Target: RES domain-containing protein from Nitrospirota, in a sequence that may be one domain of it.

Target sequence: MAFKLNLTALSSLTTASFESSVYRVVVERLKDKVLSTEGNRFFPGRYHLPGEGGILYTSLTKEIALKEIERHATRTMLQGKLVMAKINIRLDKVLDLTQASTLKILGLSKNDLISSDYSITQAISMIAREAGFRGLIVPSATSGGNNLIIFENNLGKGCLIEIDDISLVNRQVDSPKPA

Starting binder, a nanobody: QVQLVESGGGSVQAGGSLRLSCAASGNTRSIVAYGWFRQAPGKEREGVAALIVKNGNTYYADSVKGRFTVSLDNAKNTVYLQMNSLKPEDTALYYCAAVEQPFDSAVDYEGAIDYWGQGTQVTVSA

Predicted complex (target, then binder):
Amino acid sequence: MAFKLNLTALSSLTTASFESSVYRVVVERLKDKVLSTEGNRFFPGRYHLPGEGGILYTSLTKEIALKEIERHATRTMLQGKLVMAKINIRLDKVLDLTQASTLKILGLSKNDLISSDYSITQAISMIAREAGFRGLIVPSATSGGNNLIIFENNLGKGCLIEIDDISLVNRQVDSPKPA
Amino acid sequence: QVQLVESGGGSVQAGGSLRLSCAASGNTRSIVAYGWFRQAPGKEREGVAALIVKNGNTYYADSVKGRFTVSLDNAKNTVYLQMNSLKPEDTALYYCAAVEQPFDSAVDYEGAIDYWGQGTQVTVSA
Repeated sequence: MAFKLNLTALSSLTTASFESSVYRVVVERLKDKVLSTEGNRFFPGRYHLPGEGGILYTSLTKEIALKEIERHATRTMLQGKLVMAKINIRLDKVLDLTQASTLKILGLSKNDLISSDYSITQAISMIAREAGFRGLIVPSATSGGNNLIIFENNLGKGCLIEIDDISLVNRQVDSPKPA
Repeated sequence: QVQLVESGGGSVQAGGSLRLSCAASGNTRSIVAYGWFRQAPGKEREGVAALIVKNGNTYYADSVKGRFTVSLDNAKNTVYLQMNSLKPEDTALYYCAAVEQPFDSAVDYEGAIDYWGQGTQVTVSA
């Protein structure tokens, strides 16, 4: 029980900003809803409990976003085509959980963030939102890369979330499934 | 591998009740949550109710809150949706759904859901 995440520990951290493009993949029929978090209301995710809308999952590269989707490719293949959204992001207060020094201060390890036990990452998300962070930079549990988790309800006047492009994904369902 | 089979749909007059069942078979020990979804003609599929297996917590769409109850019988691996005070707006094809591990790059419900049933029709007449 080494996990010691609380508001006091978060207040001692140097905050980071984030300004870049990020990526999110959805099924084509939902291309007009790429920023929606309504699915979060009904099923848990790594960084949200059911009923916690406003938590948007994105990936720092197209390749990571595709690997995130491929975990469920069989159902997606039966249901049609995918689109990739490129989203321009500016956030002024981000918690970067890819930094070993930050994890040490919080009593966390990378394994806590990629574990099949979501209780730690769900707690991190709740406390970070309470502390006013606009998002988290986190390792992906399905790839070697990083994701950006955006807290839409915490966005302020200096923040930007803007769809730049939506394009068809040309990946095919005959590829080997991700582990 | 998990299979989900819904039953209990049918026709009912407004104000009536129906109970839907979703029998889960296969490796059900891997399931972390069950949900009910519905799709009315010409509309997108929407979430209705969800249940978290570990703690029994339930969640409902605002349109059904107070009228619908989701429950799980662990011994039978069967999820129920008790639908009371039915309205014509509840007419839809109802689907049972289950997840083992949500996908980290969240898409809406379809991208995160591991298993779907074939659906059972509910028709509510005025």

Every structure and every binding verdict below is computed, not measured. Residue numbers simply count along each chain shown.

### Mutant 1: A33I/D104L

How would binding to the target shift if the starting design, which is the first current lead, took on A33I in CDR1 and D104L in CDR3?

Result: It would probably weaken, and by a large margin. In the current lead, the binder's A33 rests against the target's F43 and P44, while D104 forms a salt bridge with the target's R46, despite sitting near the like-charged E68. The mutant has no reliable modelled pose, so its new contacts are unknown. A plausible reason is that L104 has no charge to offer R46, though A33I may share the blame. Neither edit is kept.

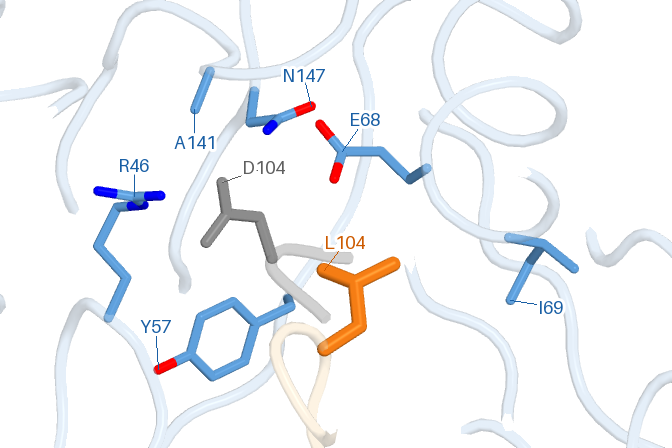
Close-up of D104L, old side chain gray, new one orange and target residues blue, including R46, E68 and I69. Only one of the repeated predictions is pictured each time, with dashes for its possible hydrogen bonds; the description keeps to bonds found in a majority of the models.

### Mutant 2: Y59F/A97R

Predict the consequence of Y59F in CDR2 and A97R at the start of CDR3 for target engagement, again from the starting design.

Result: Probably weaker engagement. The binder's Y59 touches the target's P50 and G51; F59 keeps only P50. R97 looks busier than the alanine it replaces, hydrogen-bonding to N40 and to the backbone of G39 while leaning on F43. Elsewhere, however, the binder's D62 and E110 lose their salt bridges with the target's R41 and R29, and I113 leaves F43. Perhaps the new contacts do not repay those losses. The current lead is unchanged.

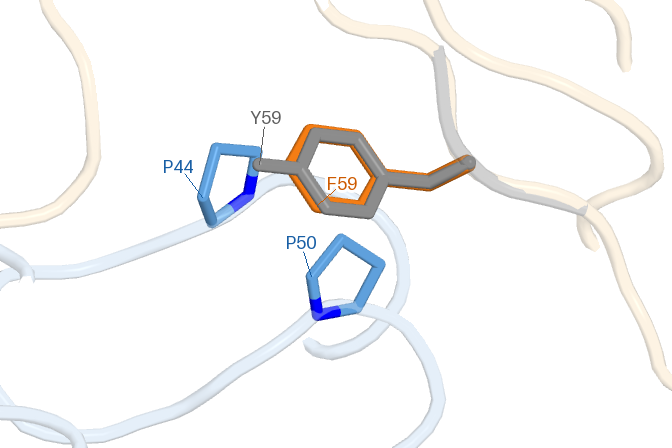
Close-up of Y59F, with the old binder laid onto the new pose and target residues P44 and P50 drawn.

### Mutant 3: G35F/F103Y/D104W

Is there any binding benefit from G35F in CDR1 combined with F103Y and D104W in CDR3?

Result: None. It's a predicted liability, and a large one. In the current lead, G35 only grazes the target's F43, F103 has no steady partner, and D104 holds R46 through charge. No dependable pose emerges for the mutant. W104 is large and uncharged, so losing the attraction to R46 may contribute, but the three edits cannot be separated. None is carried forward.

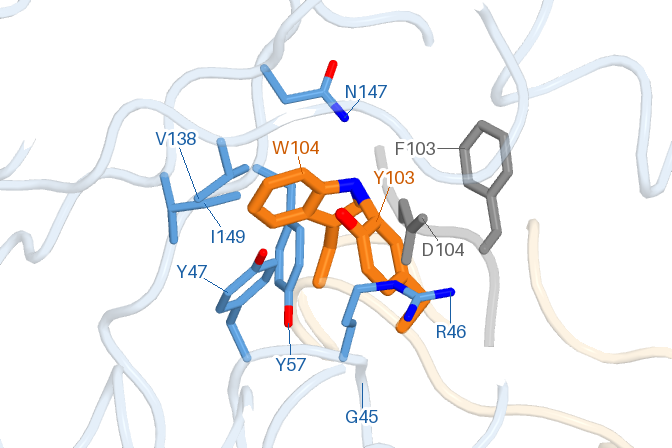
Close-up of F103Y and D104W, with the variant laid onto the earlier design's pose and target residues including R46, Y47 and Y57.

### Mutant 4: F103Y/I113V

Predict the outcome of F103Y and I113V, both in CDR3, on complex formation with the target.

Result: Predicted to leave complex formation about where it was. Y103 gains contacts with the target's N40, H48 and Y57, plus a backbone-to-backbone hydrogen bond with R46. V113 still rests on F43, as I113 did. Meanwhile, the binder's D62 loses its salt bridge with R41, which may offset the gains. The starting design remains the current lead.

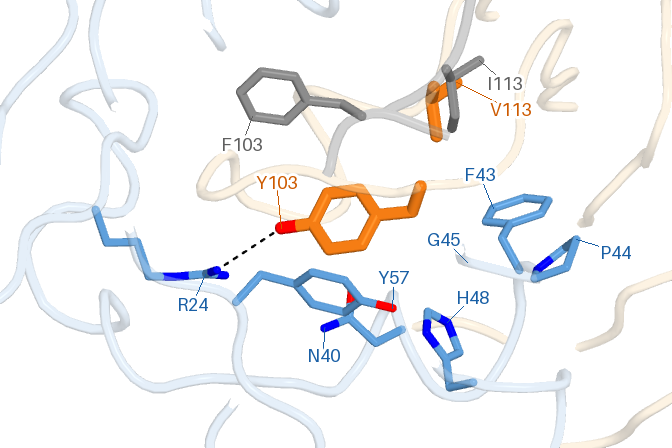
Close-up of F103Y and I113V, with target residues including N40, F43, H48 and Y57.

### Mutant 5: A97L/E110D

What do A97L and E110D, at opposite ends of CDR3, do to binding?

Result: They weaken it, according to the prediction. In the current lead, A97 makes only glancing contact with the target's F43, and E110 forms a salt bridge with R29. The mutant's pose is too uncertain to read. D110 keeps the negative charge on a shorter side chain, so it may reach R29 less well; A97L could matter too. Both edits are dropped.

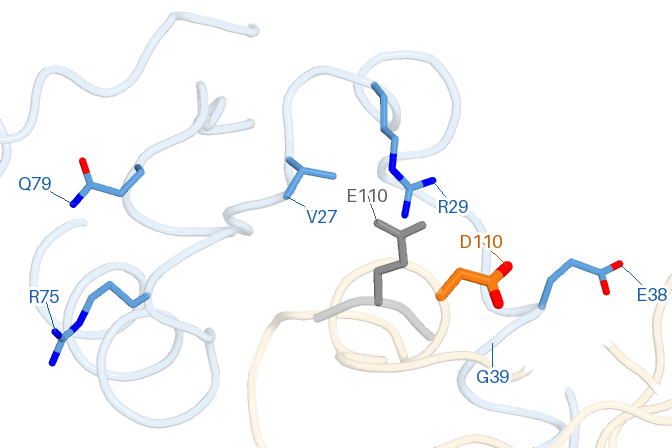
Close-up of E110D, with target residues including V27, R29, G39 and R75.

### Mutant 6: V107I/I113W

How would binding shift if the current lead, still the starting design, took on V107I and I113W in CDR3?

Result: It would likely weaken. V107 sits against the target's I69 and I113 against F43, both greasy contacts. The replacements are greasy as well, yet the mutant gives no trustworthy pose. Since both side chains grow, crowding is a possible cause, but it cannot be checked here. The lead stands.

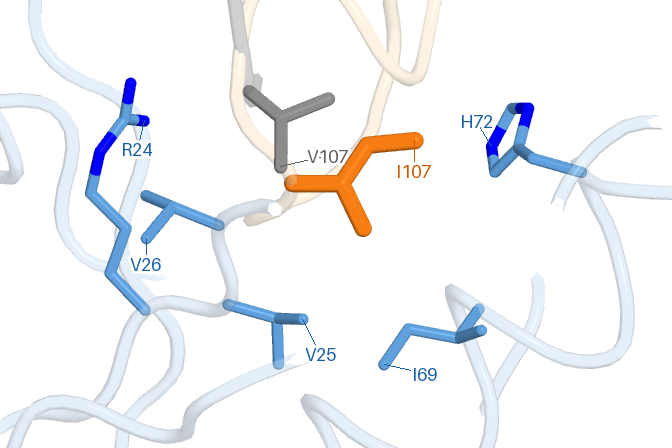
Close-up of V107I, with target residues including V25, V26, I69 and H72.

### Mutant 7: Q101K/G111E/A112K

Predict the consequence of Q101K, G111E and A112K, all in CDR3, for target engagement.

Result: Probably no real change in engagement. G111 hardly meets the target's H72, whereas E111 reaches V27, R29 and T76 and forms a salt bridge with R29, as opposite charges should. K101 and K112 make only passing contact. The binder's Y59 also gains F42 and A106 gains S59, but D62 loses its salt bridge with R41. Gains and losses may roughly cancel. No edit is adopted.

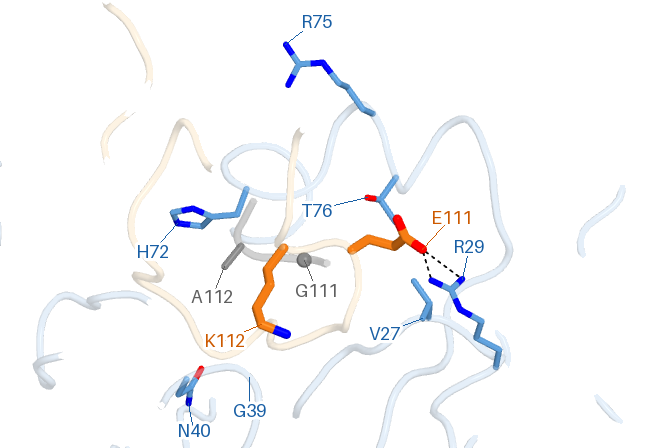
Close-up of G111E and A112K, with target residues including V27, R29, N40 and H72.

### Mutant 8: A50I/S105K

Is there any binding benefit from A50I in CDR2 and S105K in CDR3?

Result: None. It's a liability, with a large predicted loss. A50 rests on the target's F42, and S105 on E68. A lysine near E68 might have been expected to help through opposite charge, so simple electrostatics does not explain the result. With no credible pose, the cause stays open. The starting design is still the lead.

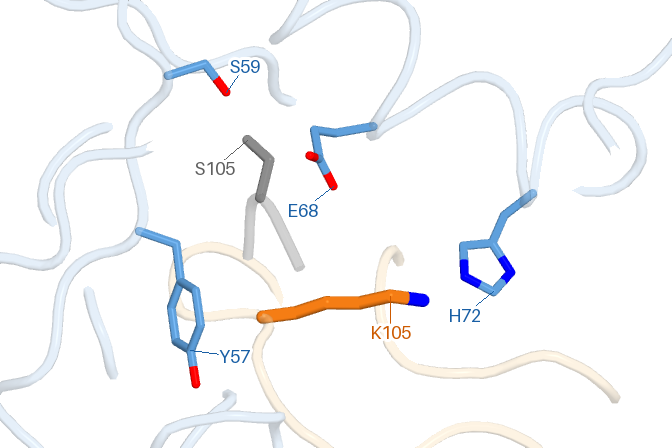
Close-up of S105K, with the variant laid onto the earlier design's pose and target residues Y57, S59, E68 and H72.

### Mutant 9: Y59D/D104T/I113E

Predict the outcome of Y59D in CDR2, with D104T and I113E in CDR3, on complex formation with the target.

Result: Complex formation is predicted to be strongly disfavoured. The edits replace an aromatic residue beside the target's P50 and G51, the charged partner of R46, and a greasy residue on F43. The modelled pose is unreliable. Swapping greasy or aromatic surface for acid, while removing the acid that faces R46, is a likely mismatch, though no single edit can be blamed. All three are discarded.

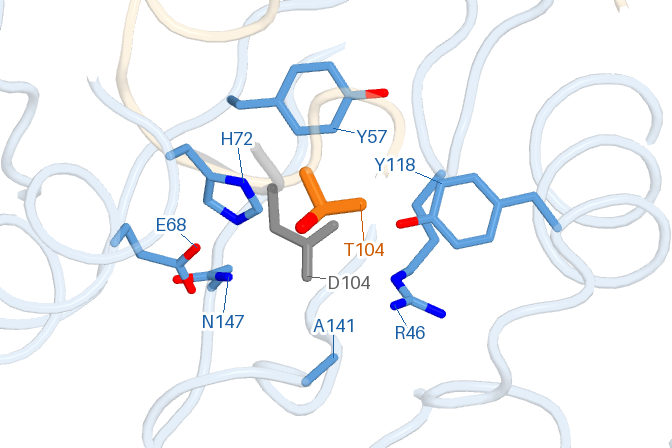
Close-up of D104T, with target residues including R46, Y57, E68 and Y118.

### Mutant 10: A97M/I113E

What do A97M and I113E, both in CDR3, do to binding?

Result: They weaken it, by prediction. Both positions face the target's F43 in the current lead: A97 lightly, I113 more firmly. The mutant's pose cannot be trusted. E113 would put a charge where a greasy side chain met an aromatic ring, a probable handicap, but A97M is not ruled out. Nothing carries over.

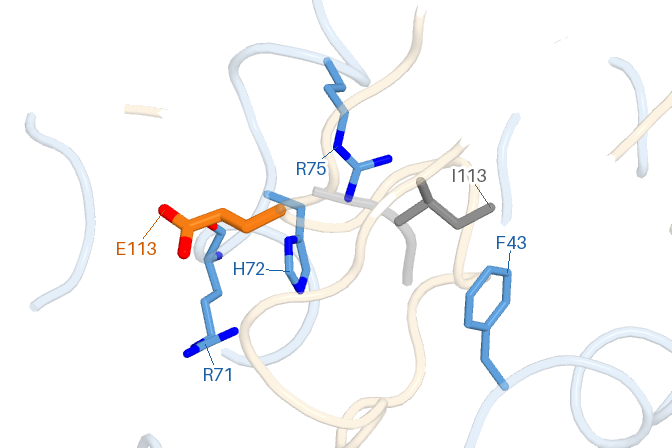
Close-up of I113E, with the variant laid onto the earlier design's pose and target residues F43, R71, H72 and R75.

### Mutant 11: P102F/D114Q

How would binding shift if the starting design, still the current lead, took on P102F and D114Q in CDR3?

Result: It would probably not shift. F102 keeps P102's contacts with the target's P44, G45 and Y118, including the hydrogen bond from its own backbone to Y118. Position 114 has no steady partner before or after. The binder's D108 adds a backbone-to-backbone hydrogen bond with V25. Preserved contacts fit the steady prediction. The lead does not change.

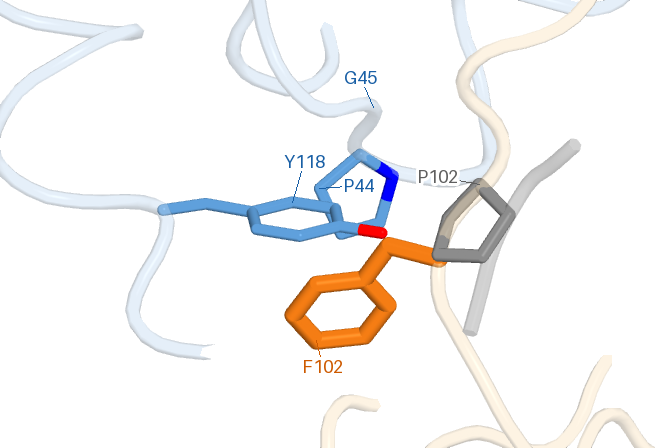
Close-up of P102F, with target residues P44, G45 and Y118.

### Mutant 12: P102I/F103Y/D104T

Predict the consequence of P102I, F103Y and D104T, three neighbours in CDR3, for target engagement.

Result: Probably weaker engagement. P102 meets the target's P44, G45 and Y118, F103 has no steady contact, and D104 pairs with R46. The mutant lacks a usable pose. T104 cannot supply the negative charge that R46 attracts, which may be part of the cause; P102I remains a second suspect. The edits are not retained.

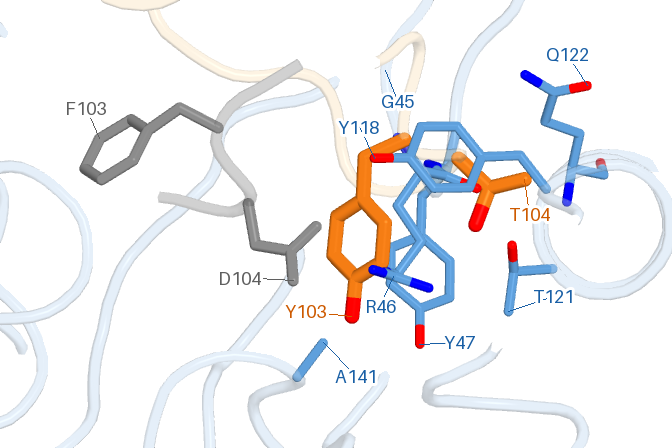
Close-up of F103Y and D104T, with the variant laid onto the earlier design's pose and target residues including G45, R46, Y47 and Y118.

### Mutant 13: Q101E/G111L

Is there any binding benefit from Q101E and G111L, both in CDR3?

Result: Yes, a large predicted benefit. G111 scarcely touched the target's H72; L111 settles against V26, V27, Q79 and L82, and its backbone hydrogen-bonds to H72 and R75. E101 makes only slight contact with Y118. Elsewhere, the binder's A106 gains S59 and a backbone hydrogen bond to E68, and D108 gains one with V25's backbone. A greasy side chain on a largely greasy patch is a reasonable explanation, though the edits were not tested apart. Both are kept, and this mutant becomes the current lead.

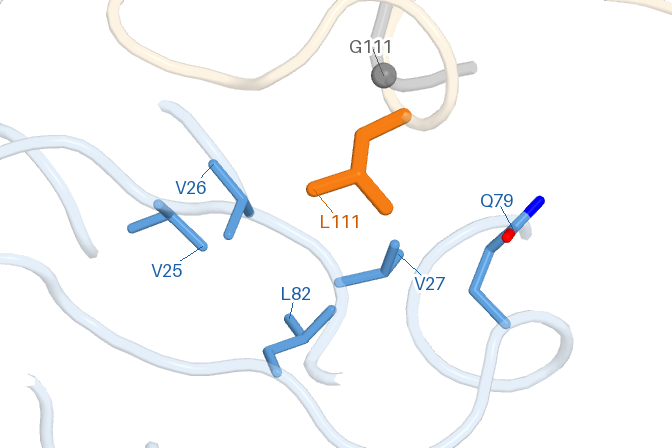
Close-up of G111L, with target residues V25, V26, V27, Q79 and L82.

### Mutant 14: Y34I/P102L/D104S

Starting now from the Q101E/G111L lead, predict the outcome of Y34I in CDR1, with P102L and D104S in CDR3, on complex formation.

Result: Complex formation is predicted to be disfavoured. I34 grazes the target's F43 just as Y34 did. L102 keeps P44 and Y118 but loses G45. S104 still touches R46, yet the salt bridges D104 made with R46 and R71 are gone, and the binder's D114 also loses its salt bridge with R75. Lost charge pairing is the likeliest reason. D108 gains a salt bridge with R24, apparently not enough to compensate. The lead keeps its sequence.

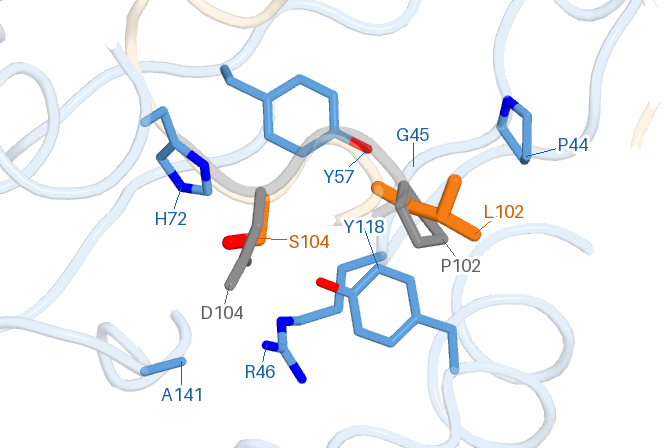
Close-up of P102L and D104S, with target residues including P44, G45, R46 and Y118.

### Mutant 15: V32I/I52T/D108S

What do V32I in CDR1, I52T in CDR2 and D108S in CDR3 do to the binding of the current lead?

Result: They strengthen it, by prediction. The edited positions themselves show little gain: I32 just reaches the target's P44, T52 keeps only a faint touch on P50, and S108 retains D108's backbone hydrogen bond with V25 and its contact with V26. The clearer change is at the binder's unedited Y59, which now hydrogen-bonds to R41 and rests on R41 and F42. Why the edits bring this about is not evident from the contacts. All three join Q101E and G111L in the new lead.

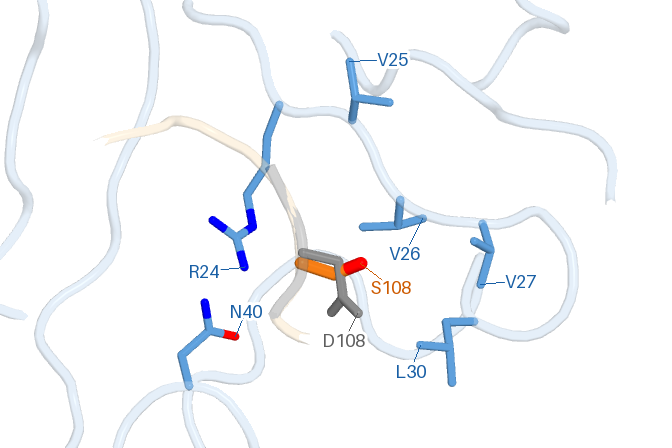
Close-up of D108S, with target residues including R24, V25, V26 and N40.

### The final design

The last mutant is the best overall, predicted to bind far better than the starting design. It carries V32I, I52T, Q101E, D108S and G111L.

Final binder: QVQLVESGGGSVQAGGSLRLSCAASGNTRSIIAYGWFRQAPGKEREGVAALTVKNGNTYYADSVKGRFTVSLDNAKNTVYLQMNSLKPEDTALYYCAAVEEPFDSAVSYELAIDYWGQGTQVTVSA

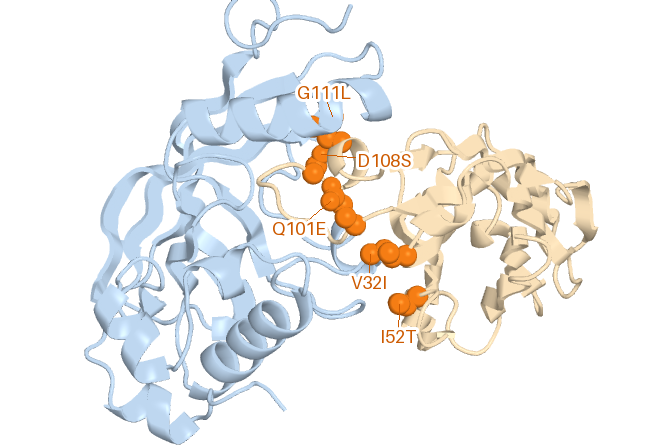
The whole final complex, target pale blue and binder pale orange, with side chains that differ from the start as orange spheres.

### What this target wants from a binder

The predictions favor a greasy centre ringed by acids. The target's F43 is met by the binder's A33, F37, A97, V99, F103 and I113. Position 113 appears to tolerate valine, while mutants with tryptophan or glutamate there fare worse; position 97 is best left small, since arginine, leucine and methionine all appear in weaker mutants. These losses came with other edits, so the lessons are tentative.

Around that centre, the target's arginines call for negative charge: D104 for R46 and R71, E101 for R71, E110 for R29, and D114 for R75. Every mutant that replaces D104 is predicted to be weaker, always in company with other edits. Even the shorter acid at 110 appears in a weaker mutant.

Position 111 suits a greasy side chain against V25, V26, V27 and L82. Glutamate there finds R29 but brings no predicted overall gain, whereas leucine, paired with Q101E, accompanies the largest one. Position 102 accepts proline or phenylalanine beside P44, G45 and Y118; its isoleucine and leucine mutants are weaker, but each also lost D104. At 59, keep tyrosine, which can both touch F42 and hydrogen-bond to R41.

Avoid trading away acids that face arginines, placing acids against F43, or judging an edit by its new contacts alone: A97R gained several in a mutant that was still predicted to be weaker.